# Side-chain changes in a nanobody modelled against a Thiomicrorhabdus Hpt domain

The target was an Hpt (histidine phosphotransfer) domain-containing protein from Thiomicrorhabdus, possibly represented here by a single domain. The binder was a 117-residue nanobody. All structures, and all gains, losses and neutral effects, were computed rather than measured.

Target sequence: MHVDIDNLDMLKDIIGEELTDVLNIYMETTPDIILKLQEAVATQSVSTVESQAHTLKGSAANIGANQLSMISAELEQKAKHSDMDSLPGLLSKIETESKAVELALADYIKTF

Starting nanobody: EVQLVESGGGLVQTGGSLRLSCTASGSTFLILEMGWYRQVPGTQYELVAGIRVSGSTYYEDSVKGRFTISRDNAKNTLYLQMNSLKPEDTGMYYCAGIGVRTRKESWGQGTQVTVSS

Predicted structure:
């Protein structure tokens, strides 16, 4: 699955309705991260790819988007080692998975 | 784990203003609660202002009406606008936050605010 629903349910039990605020912030900020990654890959700015991938890895993990977090970790590592050839393919995977995560989060929010 | 970095401190005259910034790195701003704390040497940390993920704010009585906390989620940045500063506001100001997943506090290294008479 694109998002760990058991993790979200556990967070909801702990913080209640504020989980909606957390998920909305995630969905409001993630497109900007993706845009910055797209620009950084296109301009071969490996330091920006590394830092933005690191941020996405952390935010995805926080909401239980484990596959997106893992792909982001791989992009971070490839950028850290200046593996330019790997970046576009990993970015494409991130774009696809991030879309799936957003759809899953939108469905989850309906259960409130 | 989120890493927090403060900036914006300095020396200012009584009645002056400063704007403190706290930028989060290593994760997006998925933080349940963030706040500013201050410490005068030899004292305990005191909460100055806080903001929850919902946007709800709260302030220590002595700063109400003078300080404004805000957050910019797109920039992963927390702000403290400090107006009408008094010598009693002098201290080391720390940004702190409680992460959604870990529920543990993360603290910055602090930024010095000095208000001269």
């Amino acid at each position: 699955m694109h998002v760990d629903i058991d993790n979200l349910d556990m967070l909801k039990d702990i913080i209640g309705e504020e989980l909606t605020d957390v998920l909305n912030i995630y969905m409001e900020t993630t497109p900007d991260i993706i845009l910055k990654l797209q620009e950084a890959v296109a301009t071969q700015s490996v330091s920006t790819v590394e830092s933005q991938a690191h941020t996405l890895k952390g935010s995805a993990a926080n909401i239980g988007a484990n596959q997106l977090s893992m792909i982001s970790a791989e992009l971070e590592q490839k950028a850290k080692h200046s593996d330019m050839d790997s970046l576009p393919g990993l970015l494409s995977k991130i774009e696809t998975e991030s879309k799936a995560v957003e759809l899953a989060l939108a469905d989850y929010i309906k259960t409130f | 784990e989120v890493q927090l970095v403060e900036s914006g401190g300095g020396l200012v005259q009584t009645g002056g203003s400063l704007r403190l910034s706290c930028t989060a790195s290593g994760s997006t701003f998925l933080i349940l609660e963030m706040g500013w704390y201050r410490q005068v040497p030899g004292t305990q940390y005191e909460l100055v202002a806080g903001i929850r993920v919902s946007g709800s704010t709260y302030y220590e009585d002595s700063v109400k009406g003078r300080f404004t906390i805000s957050r910019d989620n797109a920039k992963n940045t927390l702000y403290l606008q400090m107006n009408s500063l008094k010598p009693e506001d002098t201290g080391m100001y720390y940004c702190a936050g409680i992460g959604v997943r870990t529920r543990k506090e993360s603290w910055g290294q602090g930024t010095q605010v000095t208000v001269s008479s």

Numbering is sequential along each chain and follows no antibody scheme. The site lay on the target's helices, where a hydrophobic patch of Leu11, Ile14, Ile15, Val22, Ile25 and Tyr26 was flanked by acidic Glu18 and Asp21 and by polar Ser59 and Asn62. Each candidate carried one or more swaps in the nanobody and was compared with the incumbent, the leading design at that point.

## 1. T28Q/L30W/S54Y

In CDR1, Thr28 rested against target Ser59, and Leu30 against Val22, Ile25, Tyr26, Ser59 and Asn62. Ser54 in CDR2 hydrogen-bonded to target Glu18. The candidate was strongly disfavored by the calculation and could not be placed reliably. Two aromatic rings may have crowded the interface, although no swap was isolated.

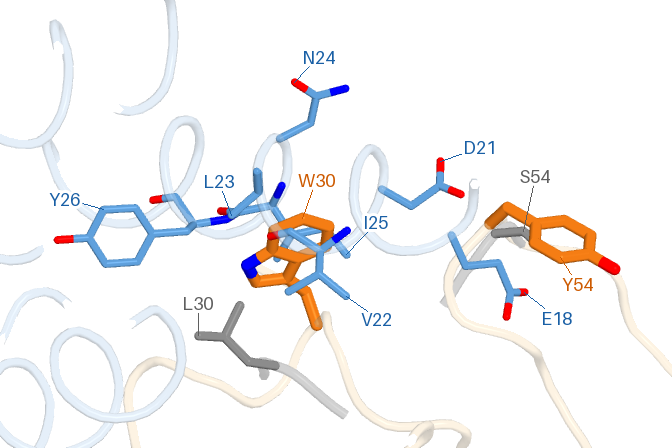
L30W and S54Y, overlaid on the incumbent's pose near target Glu18, Val22, Ile25 and Tyr26, with old side chains gray, new ones orange and target residues blue. In every panel, a dashed line is a polar contact in that particular model; some don't hold up in repeat predictions, and the text doesn't count them.

## 2. L30I/T102G/K104R

Leu30 lay against the target's hydrophobic patch, whereas Thr102 and Lys104 in CDR3 had no persistent contacts. Predicted binding was much weaker, with no dependable pose. Isoleucine branches closer to the backbone than leucine and may have fitted poorly, or glycine may have loosened CDR3.

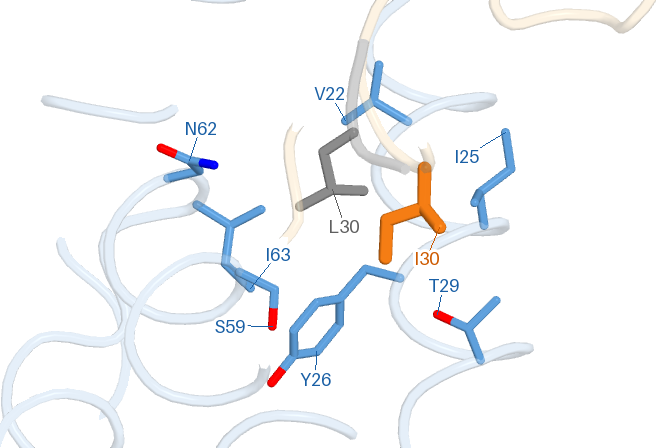
L30I beside target Val22, Ile25, Tyr26 and Asn62.

## 3. S27V

Ser27 in CDR1 touched target Gly58 and hydrogen-bonded to Asn62. This single swap came out far behind in the prediction, and the binding geometry became uncertain. Valine is bulkier and lacks a hydroxyl, so it probably suited this polar edge badly.

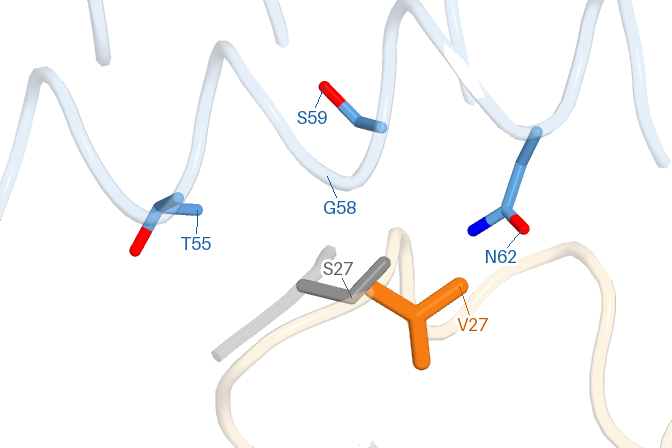
S27V, overlaid on the incumbent's pose near target Gly58, Ser59 and Asn62.

## 4. S54G/V100L

Ser54 supplied a hydrogen bond to target Glu18, and Val100 in CDR3 lay against target Leu11 and Val22. The calculation rated the candidate about level with the incumbent, which stayed. Gly54 only grazed Glu18 and Asp21, while Leu100 kept Leu11 and exchanged Val22 for Asn62. Either both swaps were tolerated or their effects cancelled.

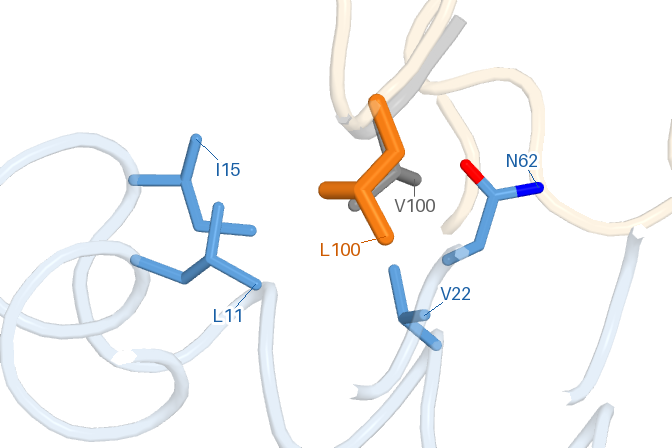
V100L among target Leu11, Ile15, Val22 and Asn62.

## 5. T28S/L32I/S54F

Thr28 met target Ser59, Leu32 in CDR1 met Ile15, and Ser54 bonded to Glu18. The combination was far inferior by the score and yielded no trustworthy complex. A phenyl ring beside an acidic side chain was a plausible liability, but the other swaps may have contributed.

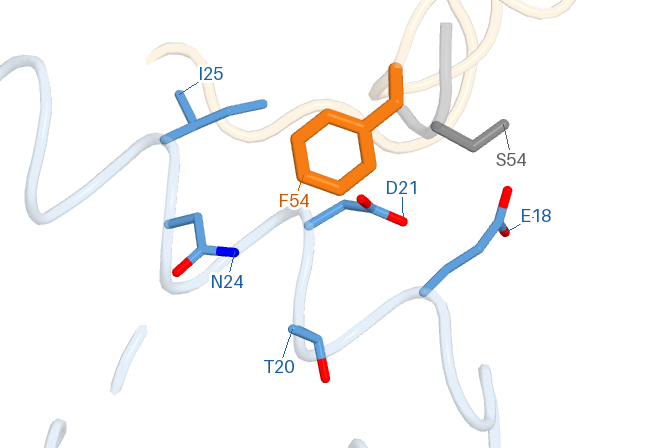
S54F, overlaid on the incumbent's pose near target Glu18, Asp21 and Ile25.

## 6. L32W/R101T

Leu32 contacted target Ile15. Arg101 in CDR3 lay along target Asn62 and hydrogen-bonded to the backbone of Ala61. Together the swaps were predicted to weaken binding greatly, leaving the pose unresolved. Tryptophan may have been too large, and threonine too short to replace arginine.

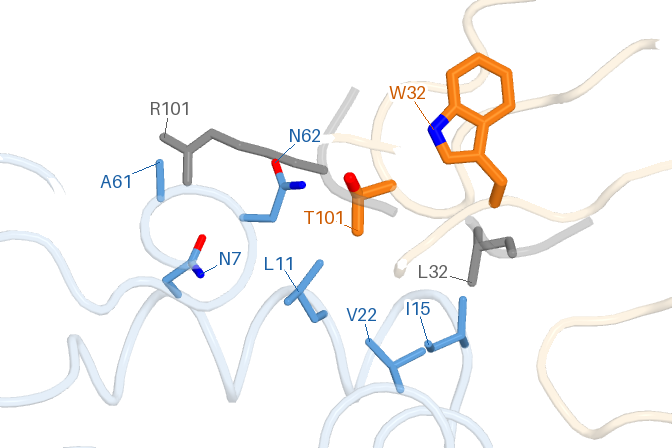
L32W and R101T near target Leu11, Ile15, Ala61 and Asn62.

## 7. R101V

Here Arg101, the partner of target Ala61 and Asn62, was changed alone. The calculation disfavored the swap and found no convincing placement. Like threonine, valine is short and branched, so the result suggested a need for arginine's reach and hydrogen-bond donors.

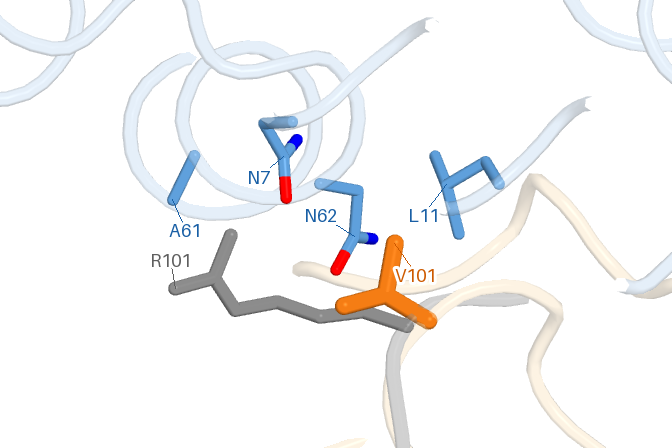
R101V near target Asn7, Leu11, Ala61 and Asn62.

## 8. R103N

Arg103 in CDR3 leaned against target Ile14. Predicted binding was weaker with asparagine, and the pose was in doubt. Arginine's long aliphatic stem can cover a hydrophobic neighbor, which the shorter amide probably could not.

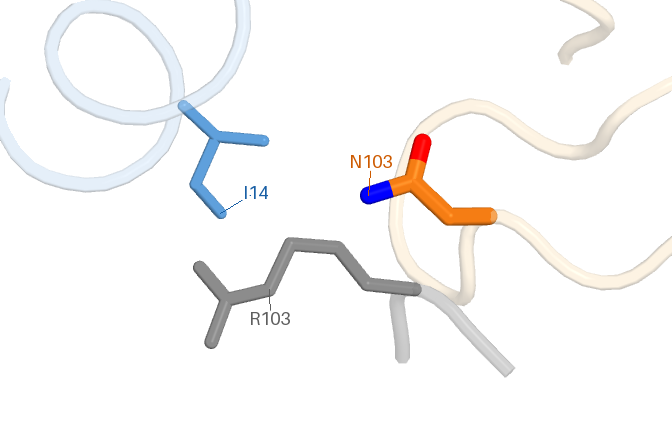
R103N beside target Ile14.

## 9. S54N/R103N

The same swap at the contact with target Ile14 was paired with replacement of Ser54, the partner of Glu18. This candidate came out far behind in the prediction, without a reliable pose. The deficit exceeded that of R103N alone, suggesting that Asn54 added a cost despite being polar.

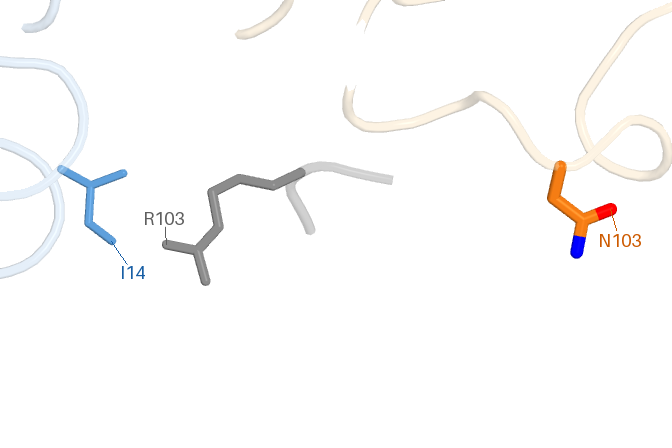
R103N, overlaid on the incumbent's pose beside target Ile14.

## 10. L32I/Y58K

Leu32 touched target Ile15, while Tyr58 in CDR2 had no lasting contact. The pair was favored by the calculation and gave a new incumbent. Ile32 retained Ile15, and Lys58 stayed clear of the target. Elsewhere, binder Ser27 and the Thr28 backbone gained hydrogen bonds to target Ser59, and Thr28 shifted its packing from Ser59 to target Thr29.

CDR1 may have settled better, or lysine may have complemented the acidic target from a distance. Neither swap could be credited alone, but Ile32, also present in candidate 5, was evidently acceptable in this setting.

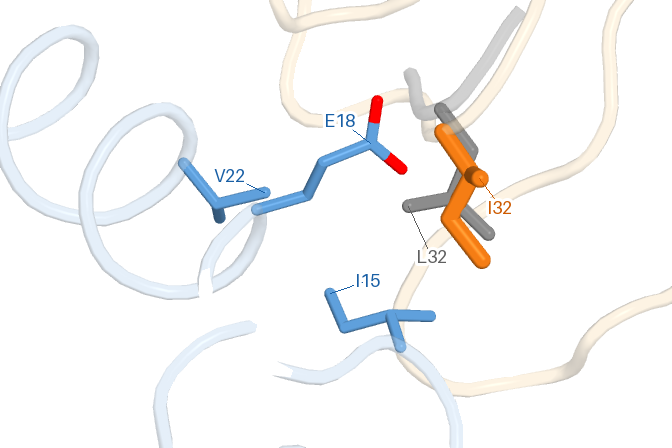
L32I near target Ile15, Glu18 and Val22.

## 11. G99D/V100M/R103L

Within CDR3, Gly99 made no regular contact, Val100 met target Leu11 and Val22, and Arg103 met Ile14. Predicted binding was far weaker, and no pose could be trusted. Loss of Arg103 was a reasonable suspect given candidate 8; if it was responsible, hydrophobicity alone could not replace it.

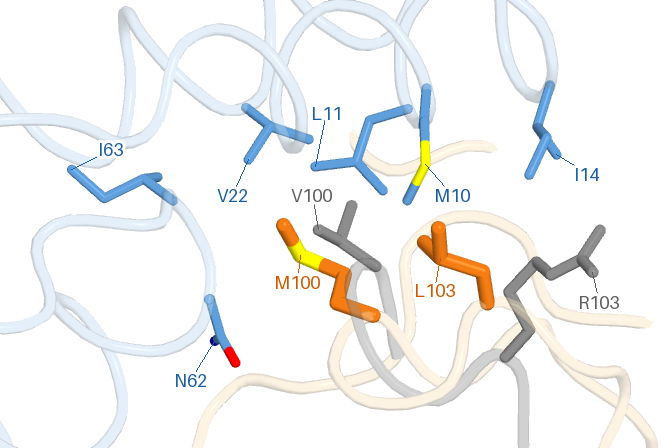
V100M and R103L near target Leu11, Ile14 and Val22.

## 12. T28K/F29L/S54R

Thr28 now touched target Thr29 and Ile33 and hydrogen-bonded to Ser59. Binder Phe29 brushed target Ile25, and Ser54 still bonded to Glu18. The calculation heavily disfavored these swaps and left the placement uncertain. Arginine might have paired with Glu18, but any such benefit was apparently outweighed by its bulk or by the CDR1 changes.

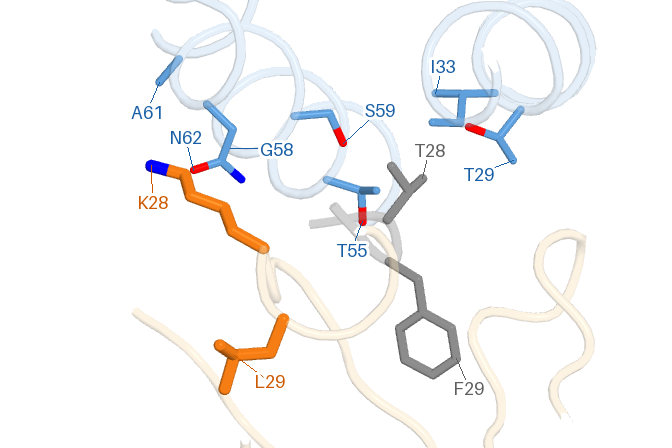
T28K and F29L, overlaid on the incumbent's pose near target Thr29, Ile33 and Ser59.

## 13. F29Y/V100M

Phe29 made only a glancing contact with target Ile25, and Val100 lay on Leu11 and Val22. The candidate was inferior by the score. Nevertheless, Tyr29 settled against target Ile25 and Tyr26, Met100 added Ile15, and Arg101 gained hydrogen bonds to Asn7 and the Asn62 backbone. Binder Ser27 lost its bonds to target Ser59 and Asn62, and Thr28 left target Thr29. These losses may have outweighed the new packing.

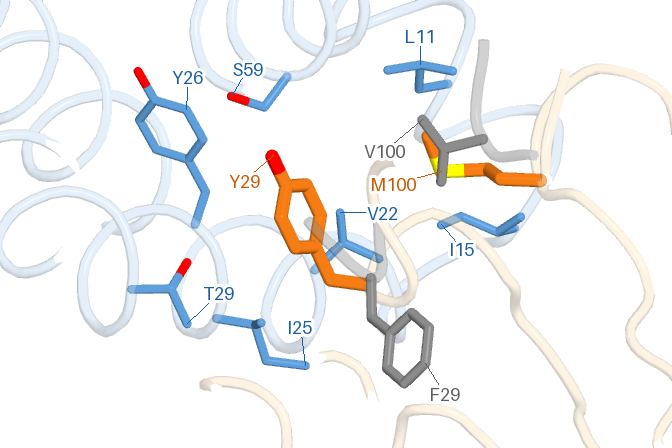
F29Y and V100M near target Leu11, Ile15, Val22, Ile25 and Tyr26.

## 14. F29Y/I31F/V100M

The same swaps at Phe29, near target Ile25, and Val100, on Leu11 and Val22, were joined by one at Ile31, a CDR1 residue without steady target contacts. This set was predicted to strengthen binding, and all three swaps were carried forward. Tyr29 engaged target Ile25, Tyr26 and Ser59, while Met100 spanned Leu11, Ile15 and Val22. Ile32 reached Glu18, and Arg101 bonded to Asn7 and lay against Leu11.

Ser27 and Thr28 suffered the same losses as in candidate 13, so those losses were not decisive in themselves. Only I31F separated the two candidates, yet Phe31 formed no stable contact with the target. It may have supported a loop shape that suited Tyr29 and Met100.

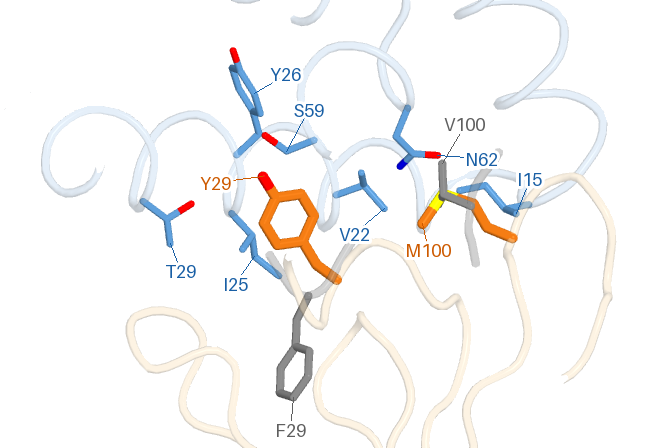
F29Y and V100M near target Ile15, Val22, Ile25, Tyr26 and Ser59.

## 15. Y29F/S54P/R101Y

Tyr29 contacted target Ile25, Tyr26 and Ser59, and Ser54 bonded to Glu18. Arg101 lay over target Leu11 and Ile14, hydrogen-bonding to Asn7 and the Asn62 backbone. In the prediction the candidate came out well behind, with no credible binding geometry. Lost hydrogen bonds or proline's constraint on CDR2 could each have contributed.

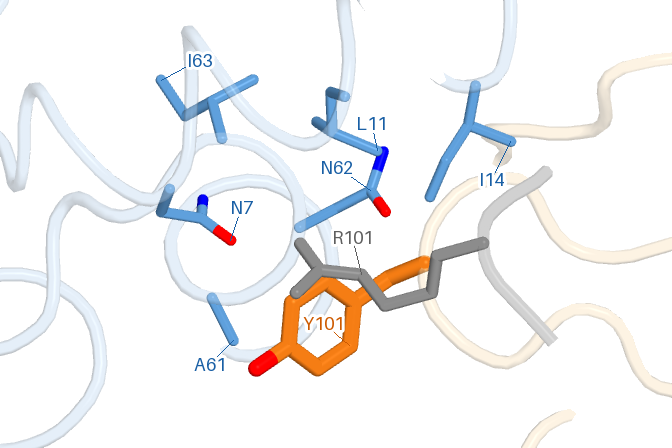
R101Y, overlaid on the incumbent's pose near target Asn7, Leu11, Ile14 and Asn62.

## 16. L30R/R103N

By this stage Leu30 touched target Asn62, and Arg103 hydrogen-bonded to the backbone of Ile14. The swaps were predicted to weaken binding sharply, and the complex was poorly defined. Asparagine probably could not reach that backbone, and a long charged side chain at position 30 may have compounded the loss.

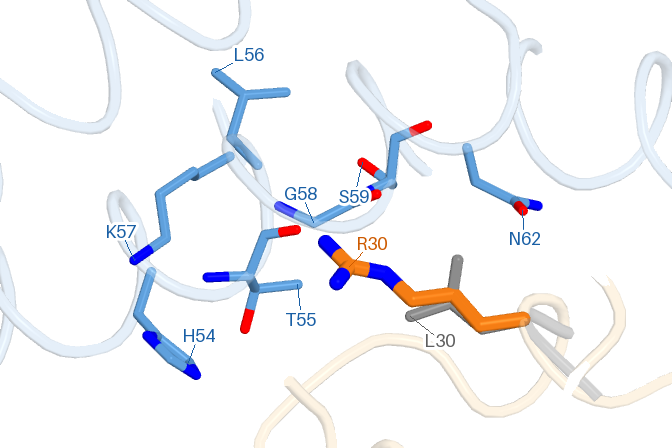
L30R, overlaid on the incumbent's pose near target Thr55, Gly58, Ser59 and Asn62.

## 17. G99D

Gly99 in CDR3 had no sustained contact with the target. Aspartate was superior by the score and was retained. It too stayed out of the interface, so contacts did not explain the gain; it may have restrained the loop carrying Met100 and Arg101. Its success here argued against its being the sole problem in candidate 11, although the background differed.

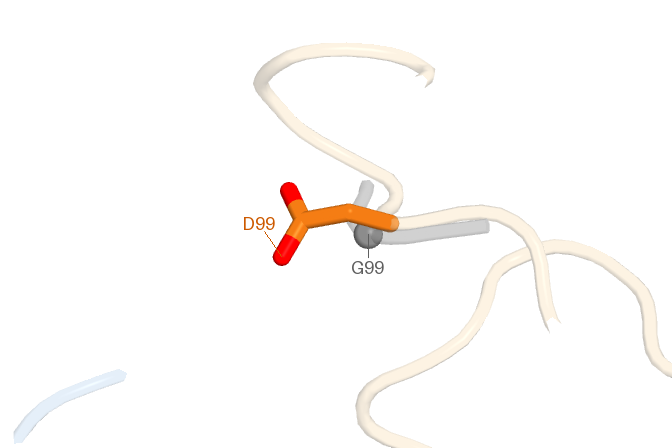
G99D, with no target residue close enough to be drawn.

## 18. T28I

Thr28 in CDR1 no longer held any steady contact with the target. Predicted binding was stronger with isoleucine, and the candidate became the incumbent. Ile28 did not engage the target either, but binder Val53 gained a contact with target Asp21. A small adjustment of the pose was possible, though the cause remained unclear.

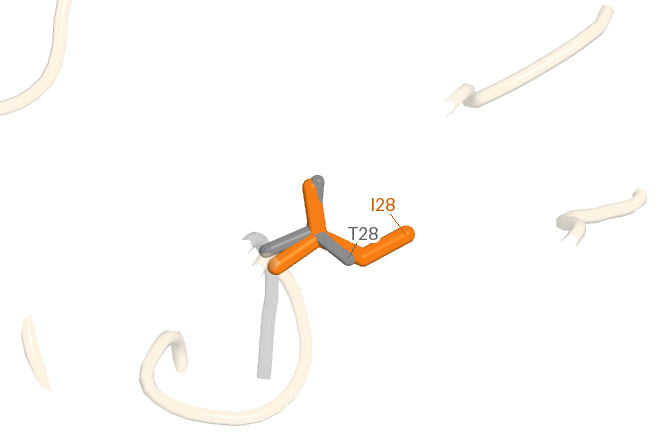
T28I, with no target residue near enough to be shown.

## The resulting design and what the target wants

Candidate 18 was the best design overall, carrying T28I/F29Y/I31F/L32I/Y58K/G99D/V100M. The calculation favored it over the starting nanobody by a large margin and modelled its interface with confidence.

Final nanobody: EVQLVESGGGLVQTGGSLRLSCTASGSIYLFIEMGWYRQVPGTQYELVAGIRVSGSTKYEDSVKGRFTISRDNAKNTLYLQMNSLKPEDTGMYYCAGIDMRTRKESWGQGTQVTVSS

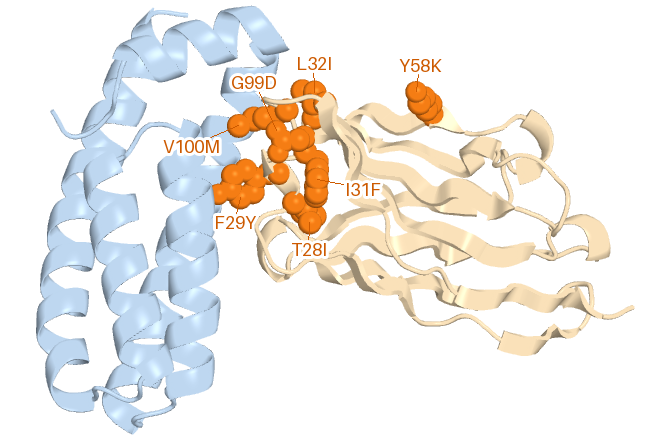
The whole final complex, with the target pale blue, the binder pale orange and side chains that differ from the start as orange spheres.

The predictions favored broad coverage of the target's hydrophobic patch. Binder Tyr29 laid an aromatic ring on Val22, Ile25 and Tyr26, flexible Met100 spanned Leu11, Ile15 and Val22, and aliphatic Ile32 covered Ile15. Val53 and framework Asn73 extended this coverage to Val22 and Ile25, while Leu30 sat against Ser59 and Asn62. Tyr29 and Met100 were favored only in company with Phe31, which, like Ile28 and Asp99, appeared to help indirectly.

Around the patch, the favored design used polar side chains of suitable reach. Target Glu18 received a salt bridge from Arg52, which was never varied, and a hydrogen bond from small Ser54. Long Arg101 bonded to target Asn7 and the Asn62 backbone, and Arg103 to the Ile14 backbone.

The clearest changes to avoid were shortening Arg101 or Arg103 and, at least in the starting pose, placing valine at position 27. The predictions also disfavored every candidate that replaced Leu30 or put anything larger than serine at position 54, although those swaps were only tested in combination.